# Reshaping an antibody against a bacterial redox protein

The starting design is an antibody Fv that sits across several loops of its target, bacterial redox-active disulfide protein 2.

Target: MEIKVLGIGCPNCQALEREVYNALAELGIAASVQKVKELEEITKHGVFVTPALVINGKVKAAGRVPSRAELKRIIQQEATG

Starting design: VH: QVQLQQSGPELVRPGASVKMSCKASGYTFTYYSIHWVKQRPGQALEWIGMIYPAKGNPTLNQKFRGKATLNVDKSSNTAYMQLSSLTSEDSAVYYCARFLGEDTYWGQGTTLTVSS VL: DIQMTQSPASLSASVGETVTITCRASENIDNNLTWYQQKQGKSPQLLVYNADNLAEGVPSRFSGSGSGTQFSLKINSLQPEDFGGYFCQHLGVGSITFGGGTKLEVK

Predicted complex (target, then binder):
Amino acid sequence: MEIKVLGIGCPNCQALEREVYNALAELGIAASVQKVKELEEITKHGVFVTPALVINGKVKAAGRVPSRAELKRIIQQEATG
Amino acid sequence: QVQLQQSGPELVRPGASVKMSCKASGYTFTYYSIHWVKQRPGQALEWIGMIYPAKGNPTLNQKFRGKATLNVDKSSNTAYMQLSSLTSEDSAVYYCARFLGEDTYWGQGTTLTVSS
Amino acid sequence: DIQMTQSPASLSASVGETVTITCRASENIDNNLTWYQQKQGKSPQLLVYNADNLAEGVPSRFSGSGSGTQFSLKINSLQPEDFGGYFCQHLGVGSITFGGGTKLEVK
Repeated sequence: MEIKVLGIGCPNCQALEREVYNALAELGIAASVQKVKELEEITKHGVFVTPALVINGKVKAAGRVPSRAELKRIIQQEATG
Repeated sequence: QVQLQQSGPELVRPGASVKMSCKASGYTFTYYSIHWVKQRPGQALEWIGMIYPAKGNPTLNQKFRGKATLNVDKSSNTAYMQLSSLTSEDSAVYYCARFLGEDTYWGQGTTLTVSS
Repeated sequence: DIQMTQSPASLSASVGETVTITCRASENIDNNLTWYQQKQGKSPQLLVYNADNLAEGVPSRFSGSGSGTQFSLKINSLQPEDFGGYFCQHLGVGSITFGGGTKLEVK
């Protein structure tokens, strides 16, 4: 499972990254987590609002920080899909 | 308190250009993109494009390439949009916005009237 | 780009009625859908984010539901202040896209 957190270092971007790590820890799931901070790389994902969450190349959330419960559901769905 | 304050209404002739502004306050301007949206009377909203103030590099909807130019001034926390070669089709209300879930804010809109 | 199809385009209803407005996305957008209210001459006001979360200060008679490609905004027991425009917005991959809007008018 590959997870990317897209953002240029804003507080909401940092919060998303933190919540992703916490969700993975609570689920006991190992995943590759990459921070993508370069604007050109962010827009190559087709994302024009940040923070954004990308899992296995699919944009799962943009312009928001999902709740811990929602993140766990998203991660579990992508892990079993 | 987050606020996006837009410049006042514009009345212009066809073929002219206009520049409108969106001043941000209540948050760190360079952290989030500013988006521009067009709404003609009685019609749906159209996304024009966005700009990240930190880098100043805009992304435009292809429909608005050659029509709209987006810029920022980081020292005044202000985003700008210039519209060129104006026609009656450009008569609309133009909004700036910051999209961030529950913390989404819209400017009050700038009315542009293009009249011969 | 992801296209949002909103229906109905207009809707007449009386105070106290319950109405439902729908948006369909051209492809799966998970729960990345926002609902706005827009009064004539005013900027959009946030109603629902993430498909089913009410924004602060929004009355509980509003509710959002759906995921994937089909979404609904429901207004129970309409009040006089609820008449106006409503539209959905997709935030995700590609250009930002909006539904065509629904005009909710008093019968």

Numbering runs sequentially along each chain, not by an antibody scheme. Binder residues are marked heavy or light; all others are the target's.

The heavy chain surrounds target F48 and reaches C10, P11 and N12, while the light chain meets G46, K60 and R64. Structures and outcomes here are computed, so better and worse describe predictions, not measured affinities. Each design is made from, and compared with, the best so far, called the reference.

## Design 1

Q: Heavy Y31 lies against target C10 and P11, heavy Y32 touches C10 and hydrogen-bonds to N12, and heavy G101 bonds backbone to backbone with G63. What follows from heavy Y to F at position 31, Y to R at 32 and G to Y at 101?

A: The predicted effect is strongly negative. No reliable pose emerges, so blame cannot be assigned.

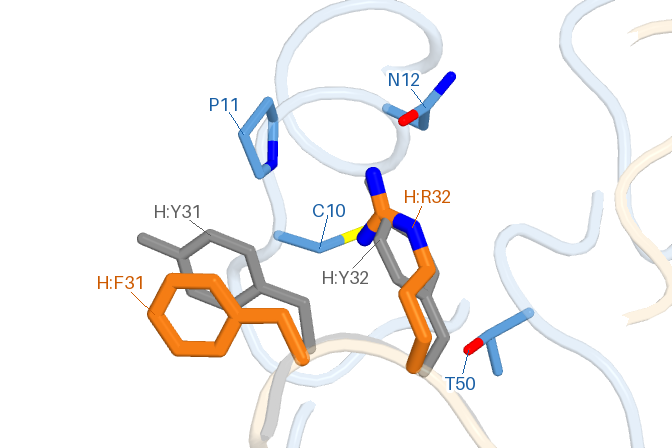
Heavy Y to F at 31 and Y to R at 32, overlaid on the earlier pose near target C10, P11 and N12, with old side chains gray, new ones orange and target residues blue. These views use one predicted model apiece and draw its polar contacts as dashes; the description keeps to bonds found in a majority of the models.

## Design 2

Q: Heavy S33 hydrogen-bonds to the target's F48 backbone; heavy Y52 touches L39 and bonds to T50. What about heavy S to N at position 33 and Y to K at 52?

A: This is predicted to bind far worse. Its placement is uncertain, but a flexible lysine may substitute poorly for a ring against leucine.

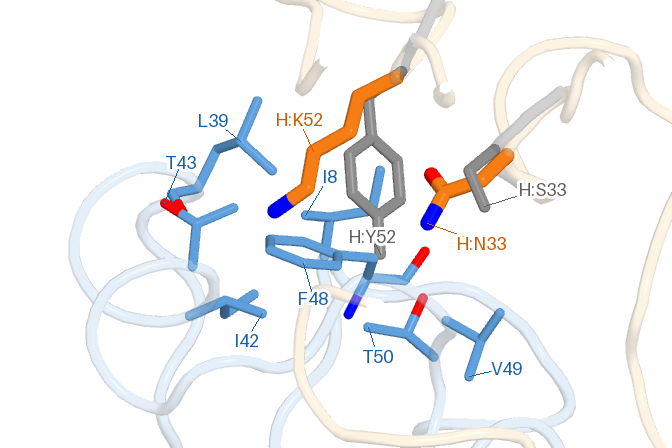
Heavy S to N at 33 and Y to K at 52, overlaid near target L39, F48 and T50.

## Design 3

Q: At those same F48 and L39 contacts, take heavy S to G at position 33 and Y to W at 52. Add F to Y at heavy position 99, which rests on target V49. Better or worse?

A: A large predicted loss, without a dependable pose. Glycine lacks serine's hydroxyl, which may matter, though both ring replacements are also suspects.

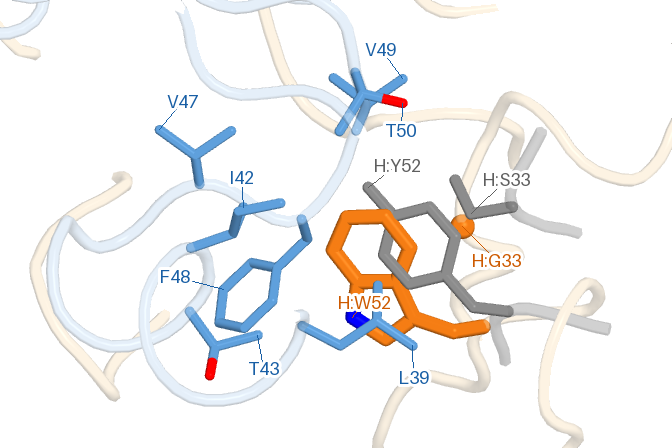
Heavy S to G at 33 and Y to W at 52, beside target L39, F48 and T50.

## Design 4

Q: Heavy Y32 bonds to target N12, light N32 bonds to R64 and the K60 backbone, and light V93 touches G46 and V59. What of heavy Y to D at position 32, with light N to S at 32 and V to Y at 93?

A: Predicted binding is much worse, and the pose is unresolved. Shortening both hydrogen-bonding side chains may leave their partners out of reach.

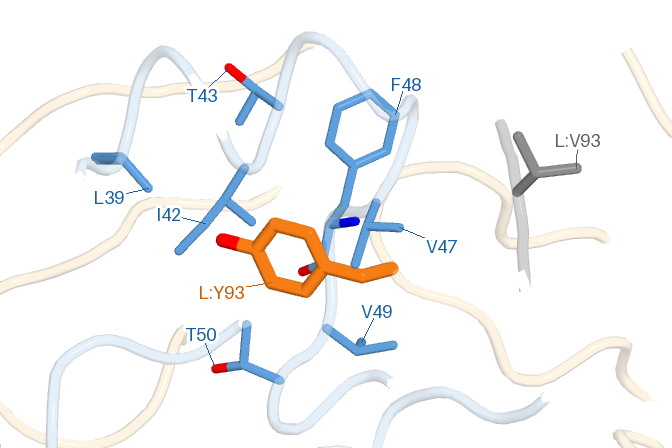
Light V to Y at 93, overlaid near target V47, F48 and V49.

## Design 5

Q: Heavy Y31 covers target C10 and P11, and heavy S33 holds the F48 backbone. How do heavy Y to V at position 31 and S to R at 33 fare?

A: The predicted loss is large. With no trustworthy pose, crowding by arginine is only a guess.

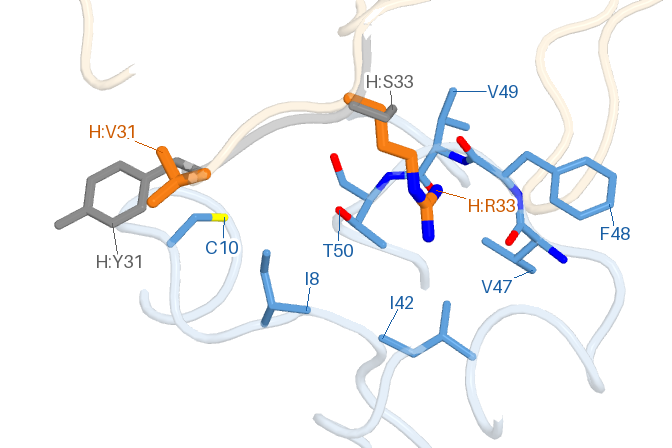
Heavy Y to V at 31 and S to R at 33, overlaid near target C10 and F48.

## Design 6

Q: Heavy T30 grazes target I8. What happens with T to L at position 30, plus S to K at heavy position 33, the F48 backbone's partner?

A: The predicted effect is sharply negative, with no settled pose. Since heavy T30 makes so little contact, losing the serine seems the likelier cause.

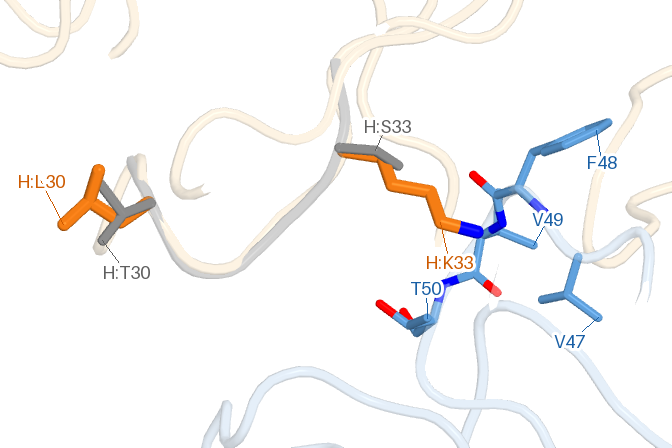
Heavy T to L at 30 and S to K at 33, overlaid near target F48 and V49.

## Design 7

Q: Light D30 forms a salt bridge with target K60, whose backbone bonds to light N32. What about light D to Y at position 30 and N to Q at 32, with heavy S to I at 33, beside F48?

A: This design is predicted to bind far worse and cannot be placed reliably. Three polar contacts are disturbed together, so their effects are inseparable.

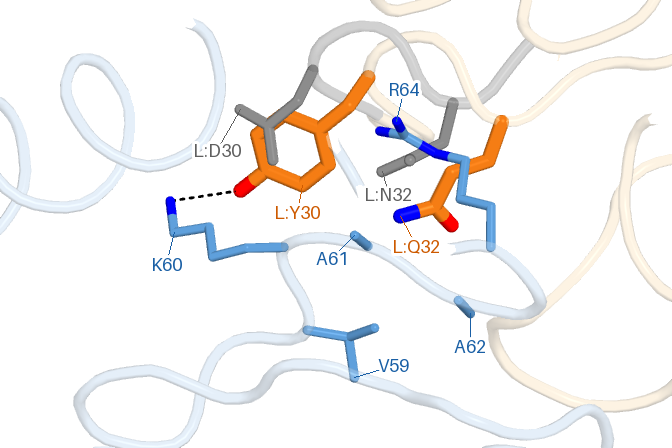
Light D to Y at 30 and N to Q at 32, beside target K60 and R64.

## Design 8

Q: In the third heavy loop, L100 touches target N12 and G101 bonds to the G63 backbone. What comes of heavy L to W at position 100 and G to D at 101?

A: A predicted gain, and this becomes the reference. Heavy W100 spans target N12, P51, G63, R64 and V65. Heavy D101 keeps the backbone bond and lies against R64. Elsewhere, heavy Y52 and K55 reach I8, while heavy Y32 leaves C10 and heavy H35 leaves V49.

The broad ring probably fills space that leucine leaves open, and an acid may suit the neighboring arginine, but neither replacement is tested alone.

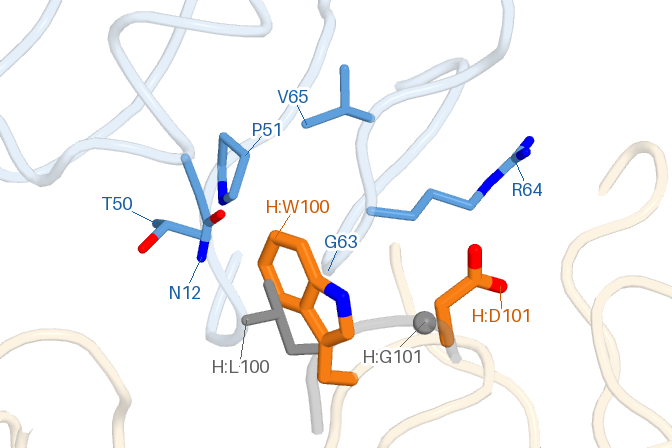
Heavy L to W at 100 and G to D at 101, among target N12, P51, G63 and R64.

## Design 9

Q: Heavy Y32 still bonds to target N12, light G92 skims G46, V47, V59 and A62, and light V93 touches V59. What of heavy Y to W at position 32, with light G to H at 92 and V to T at 93?

A: Predicted binding falls steeply, and no clear pose remains. Histidine may not fit where glycine sits so close to the target.

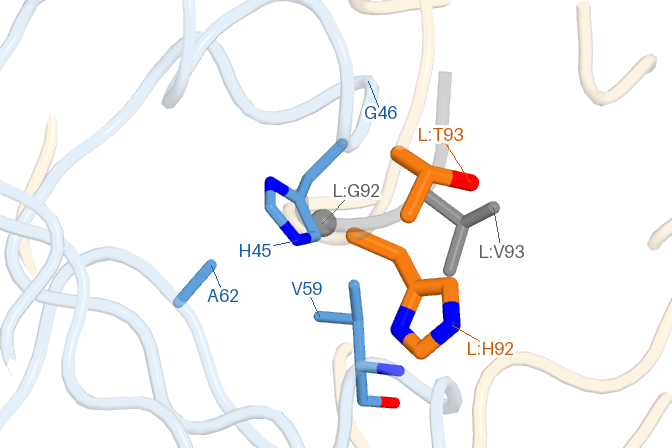
Light G to H at 92 and V to T at 93, beside target G46, V59 and A62.

## Design 10

Q: Heavy Y52 touches target I8, L39 and T50 and hydrogen-bonds to T50. Heavy D103 has no consistent contact, and light N31 bonds to R64 and E70. What follows from heavy Y to F at position 52 and D to L at 103, with light N to L at 31?

A: The predicted effect is positive, so all three carry forward. Heavy F52 nestles against target L39, T43, F48 and T50, light L31 rests on E70, and heavy L103 stays clear. Heavy W100 gains a bond to the T50 backbone, while heavy K55 leaves I8.

Phenylalanine may suit this largely nonpolar patch, and removing the hydroxyl may free T50 for the tryptophan. Individual contributions remain unknown.

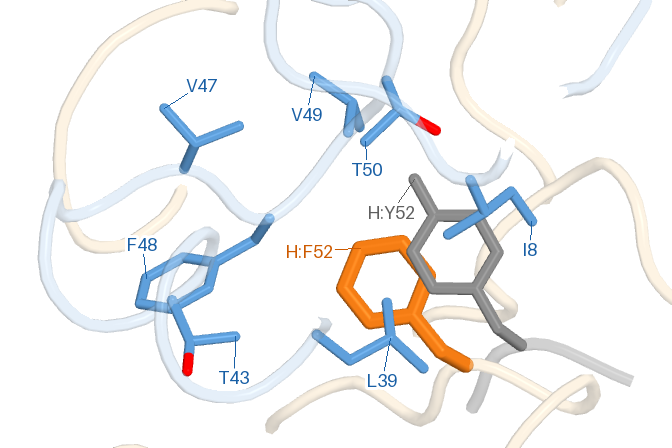
Heavy Y to F at 52, among target L39, T43, F48 and T50.

## Design 11

Q: Light D30 pairs with target K60, and light G94 bonds backbone to backbone with G46. How do light D to E at position 30 and G to D at 94 compare?

A: They give a large predicted loss and no dependable pose. Glutamate preserves the charge, so suspicion leans toward replacing the flexible glycine.

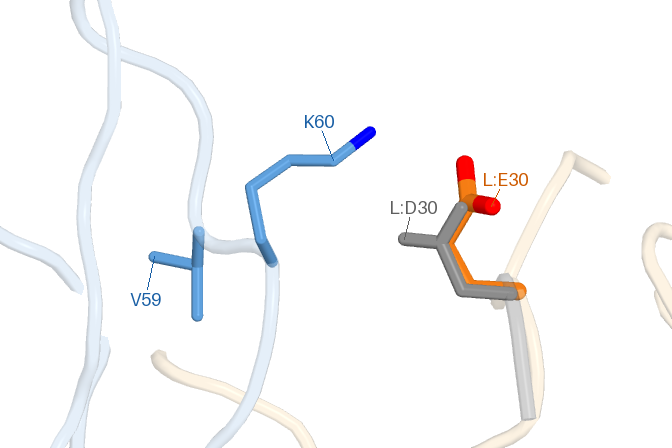
Light D to E at 30, overlaid near target V59 and K60.

## Design 12

Q: Heavy Y32 bonds to target N12, heavy N57 brushes E40, and light N50 touches and bonds to R64. What about heavy Y to D at position 32 and N to D at 57, with light N to K at 50?

A: This is predicted to bind much worse. The pose is uncertain, but like charges could repel at both E40 and R64.

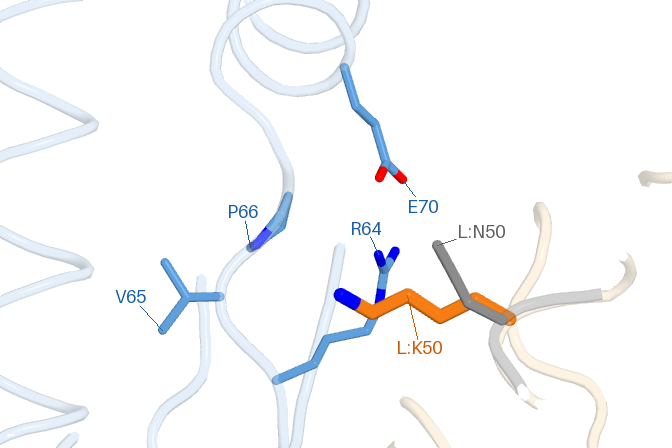
Light N to K at 50, overlaid near target R64 and E70.

## Design 13

Q: Heavy S33 holds the target's F48 backbone, and light D30 pairs with K60. What results from heavy S to H at position 33 and light D to N at 30?

A: The predicted effect is strongly negative, without a credible pose. Every design replacing this serine has lost, suggesting a site suited to a small hydroxyl, though other replacements always come along.

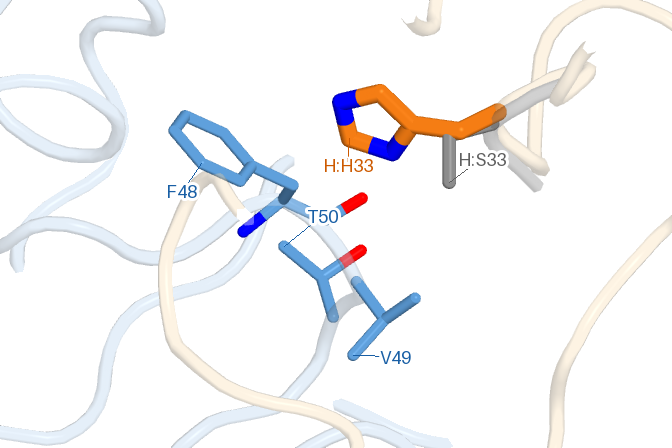
Heavy S to H at 33, overlaid near target F48, V49 and T50.

## Design 14

Q: Heavy N57 grazes target E40, light D30 pairs with K60, and light S95 grazes F48. What of heavy N to P at position 57, with light D to Y at 30 and S to G at 95?

A: It is predicted to bind better and becomes the reference. Light Y30 lies against target K60, plausibly along its hydrocarbon stem. Light G95 takes over the G46 backbone bond from light G94, and heavy P57 just brushes L39.

No single replacement earns the credit, but the salt bridge appears dispensable here. Design 7 has the same tyrosine, so its loss may stem from its other replacements.

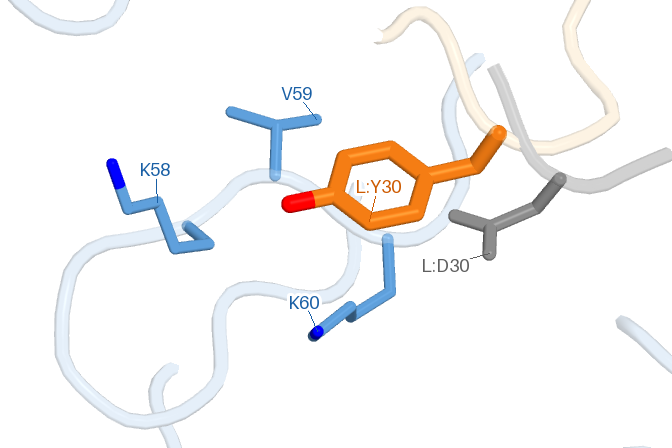
Light D to Y at 30, beside target K58, V59 and K60.

## Design 15

Q: Heavy D101 bonds to the target's G63 backbone and touches R64. Light G92 skims G46, V47, V59 and A62, and light G94 grazes G46. What follows from heavy D to Y at position 101, with light G to L at 92 and G to S at 94?

A: A large predicted loss. Light L92 meets target V59 and A61, light S94 bonds to the G46 backbone, and heavy W100 touches P51. Heavy Y101 stays against R64 but loses the G63 bond. That lost bond may matter, since the added contacts do not explain the decline.

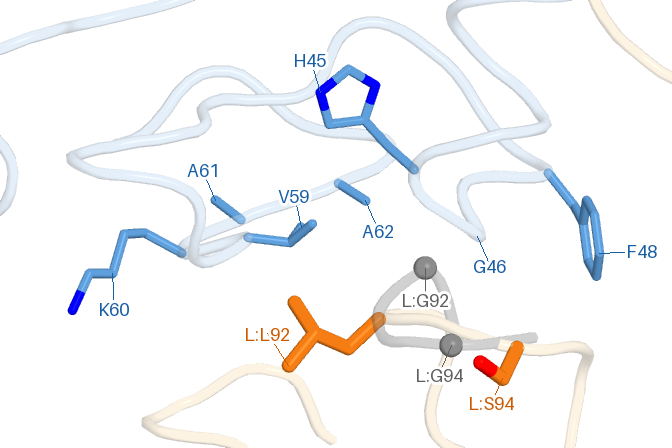
Light G to L at 92 and G to S at 94, near target G46, V59 and A61.

## What the target wants

Design 14 is the best overall, combining the replacements from designs 8, 10 and 14. It is predicted to bind far better than the start, with moderate confidence in the modelled interface.

Final design: VH: QVQLQQSGPELVRPGASVKMSCKASGYTFTYYSIHWVKQRPGQALEWIGMIFPAKGPPTLNQKFRGKATLNVDKSSNTAYMQLSSLTSEDSAVYYCARFWDELTYWGQGTTLTVSS VL: DIQMTQSPASLSASVGETVTITCRASENIYLNLTWYQQKQGKSPQLLVYNADNLAEGVPSRFSGSGSGTQFSLKINSLQPEDFGGYFCQHLGVGGITFGGGTKLEVK

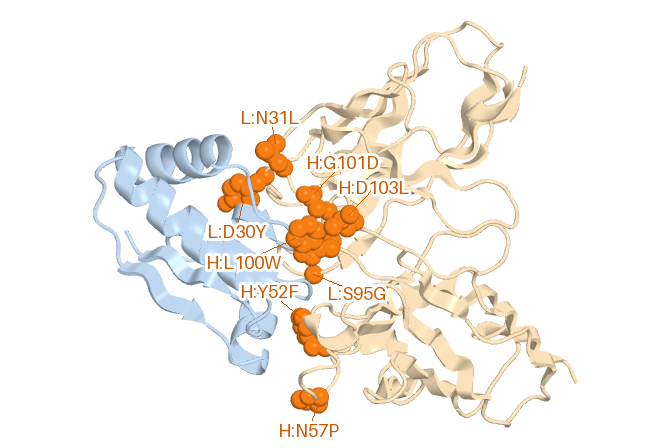
The final complex, target pale blue and binder pale orange, with changed side chains as orange spheres.

The predictions favor enclosing target F48 with heavy H35, W47, M50, F52 and T59 and light I96, while heavy S33 bonds to its backbone. They favor a broad ring at heavy 100 between target N12 and R64, and an aspartate at heavy 101 that preserves the G63 backbone bond. At the edges, the favored design sets tyrosines against target C10, N12 and K60, and uses light N32 and N50 to bond to the K60 backbone and R64.

Because replacements always come in groups, the cautions are tentative. The predictions argue against replacing heavy S33, heavy Y32 or light N32, putting tyrosine at heavy 101, placing positive charge beside target R64, or adding side chains to light G92 and G94.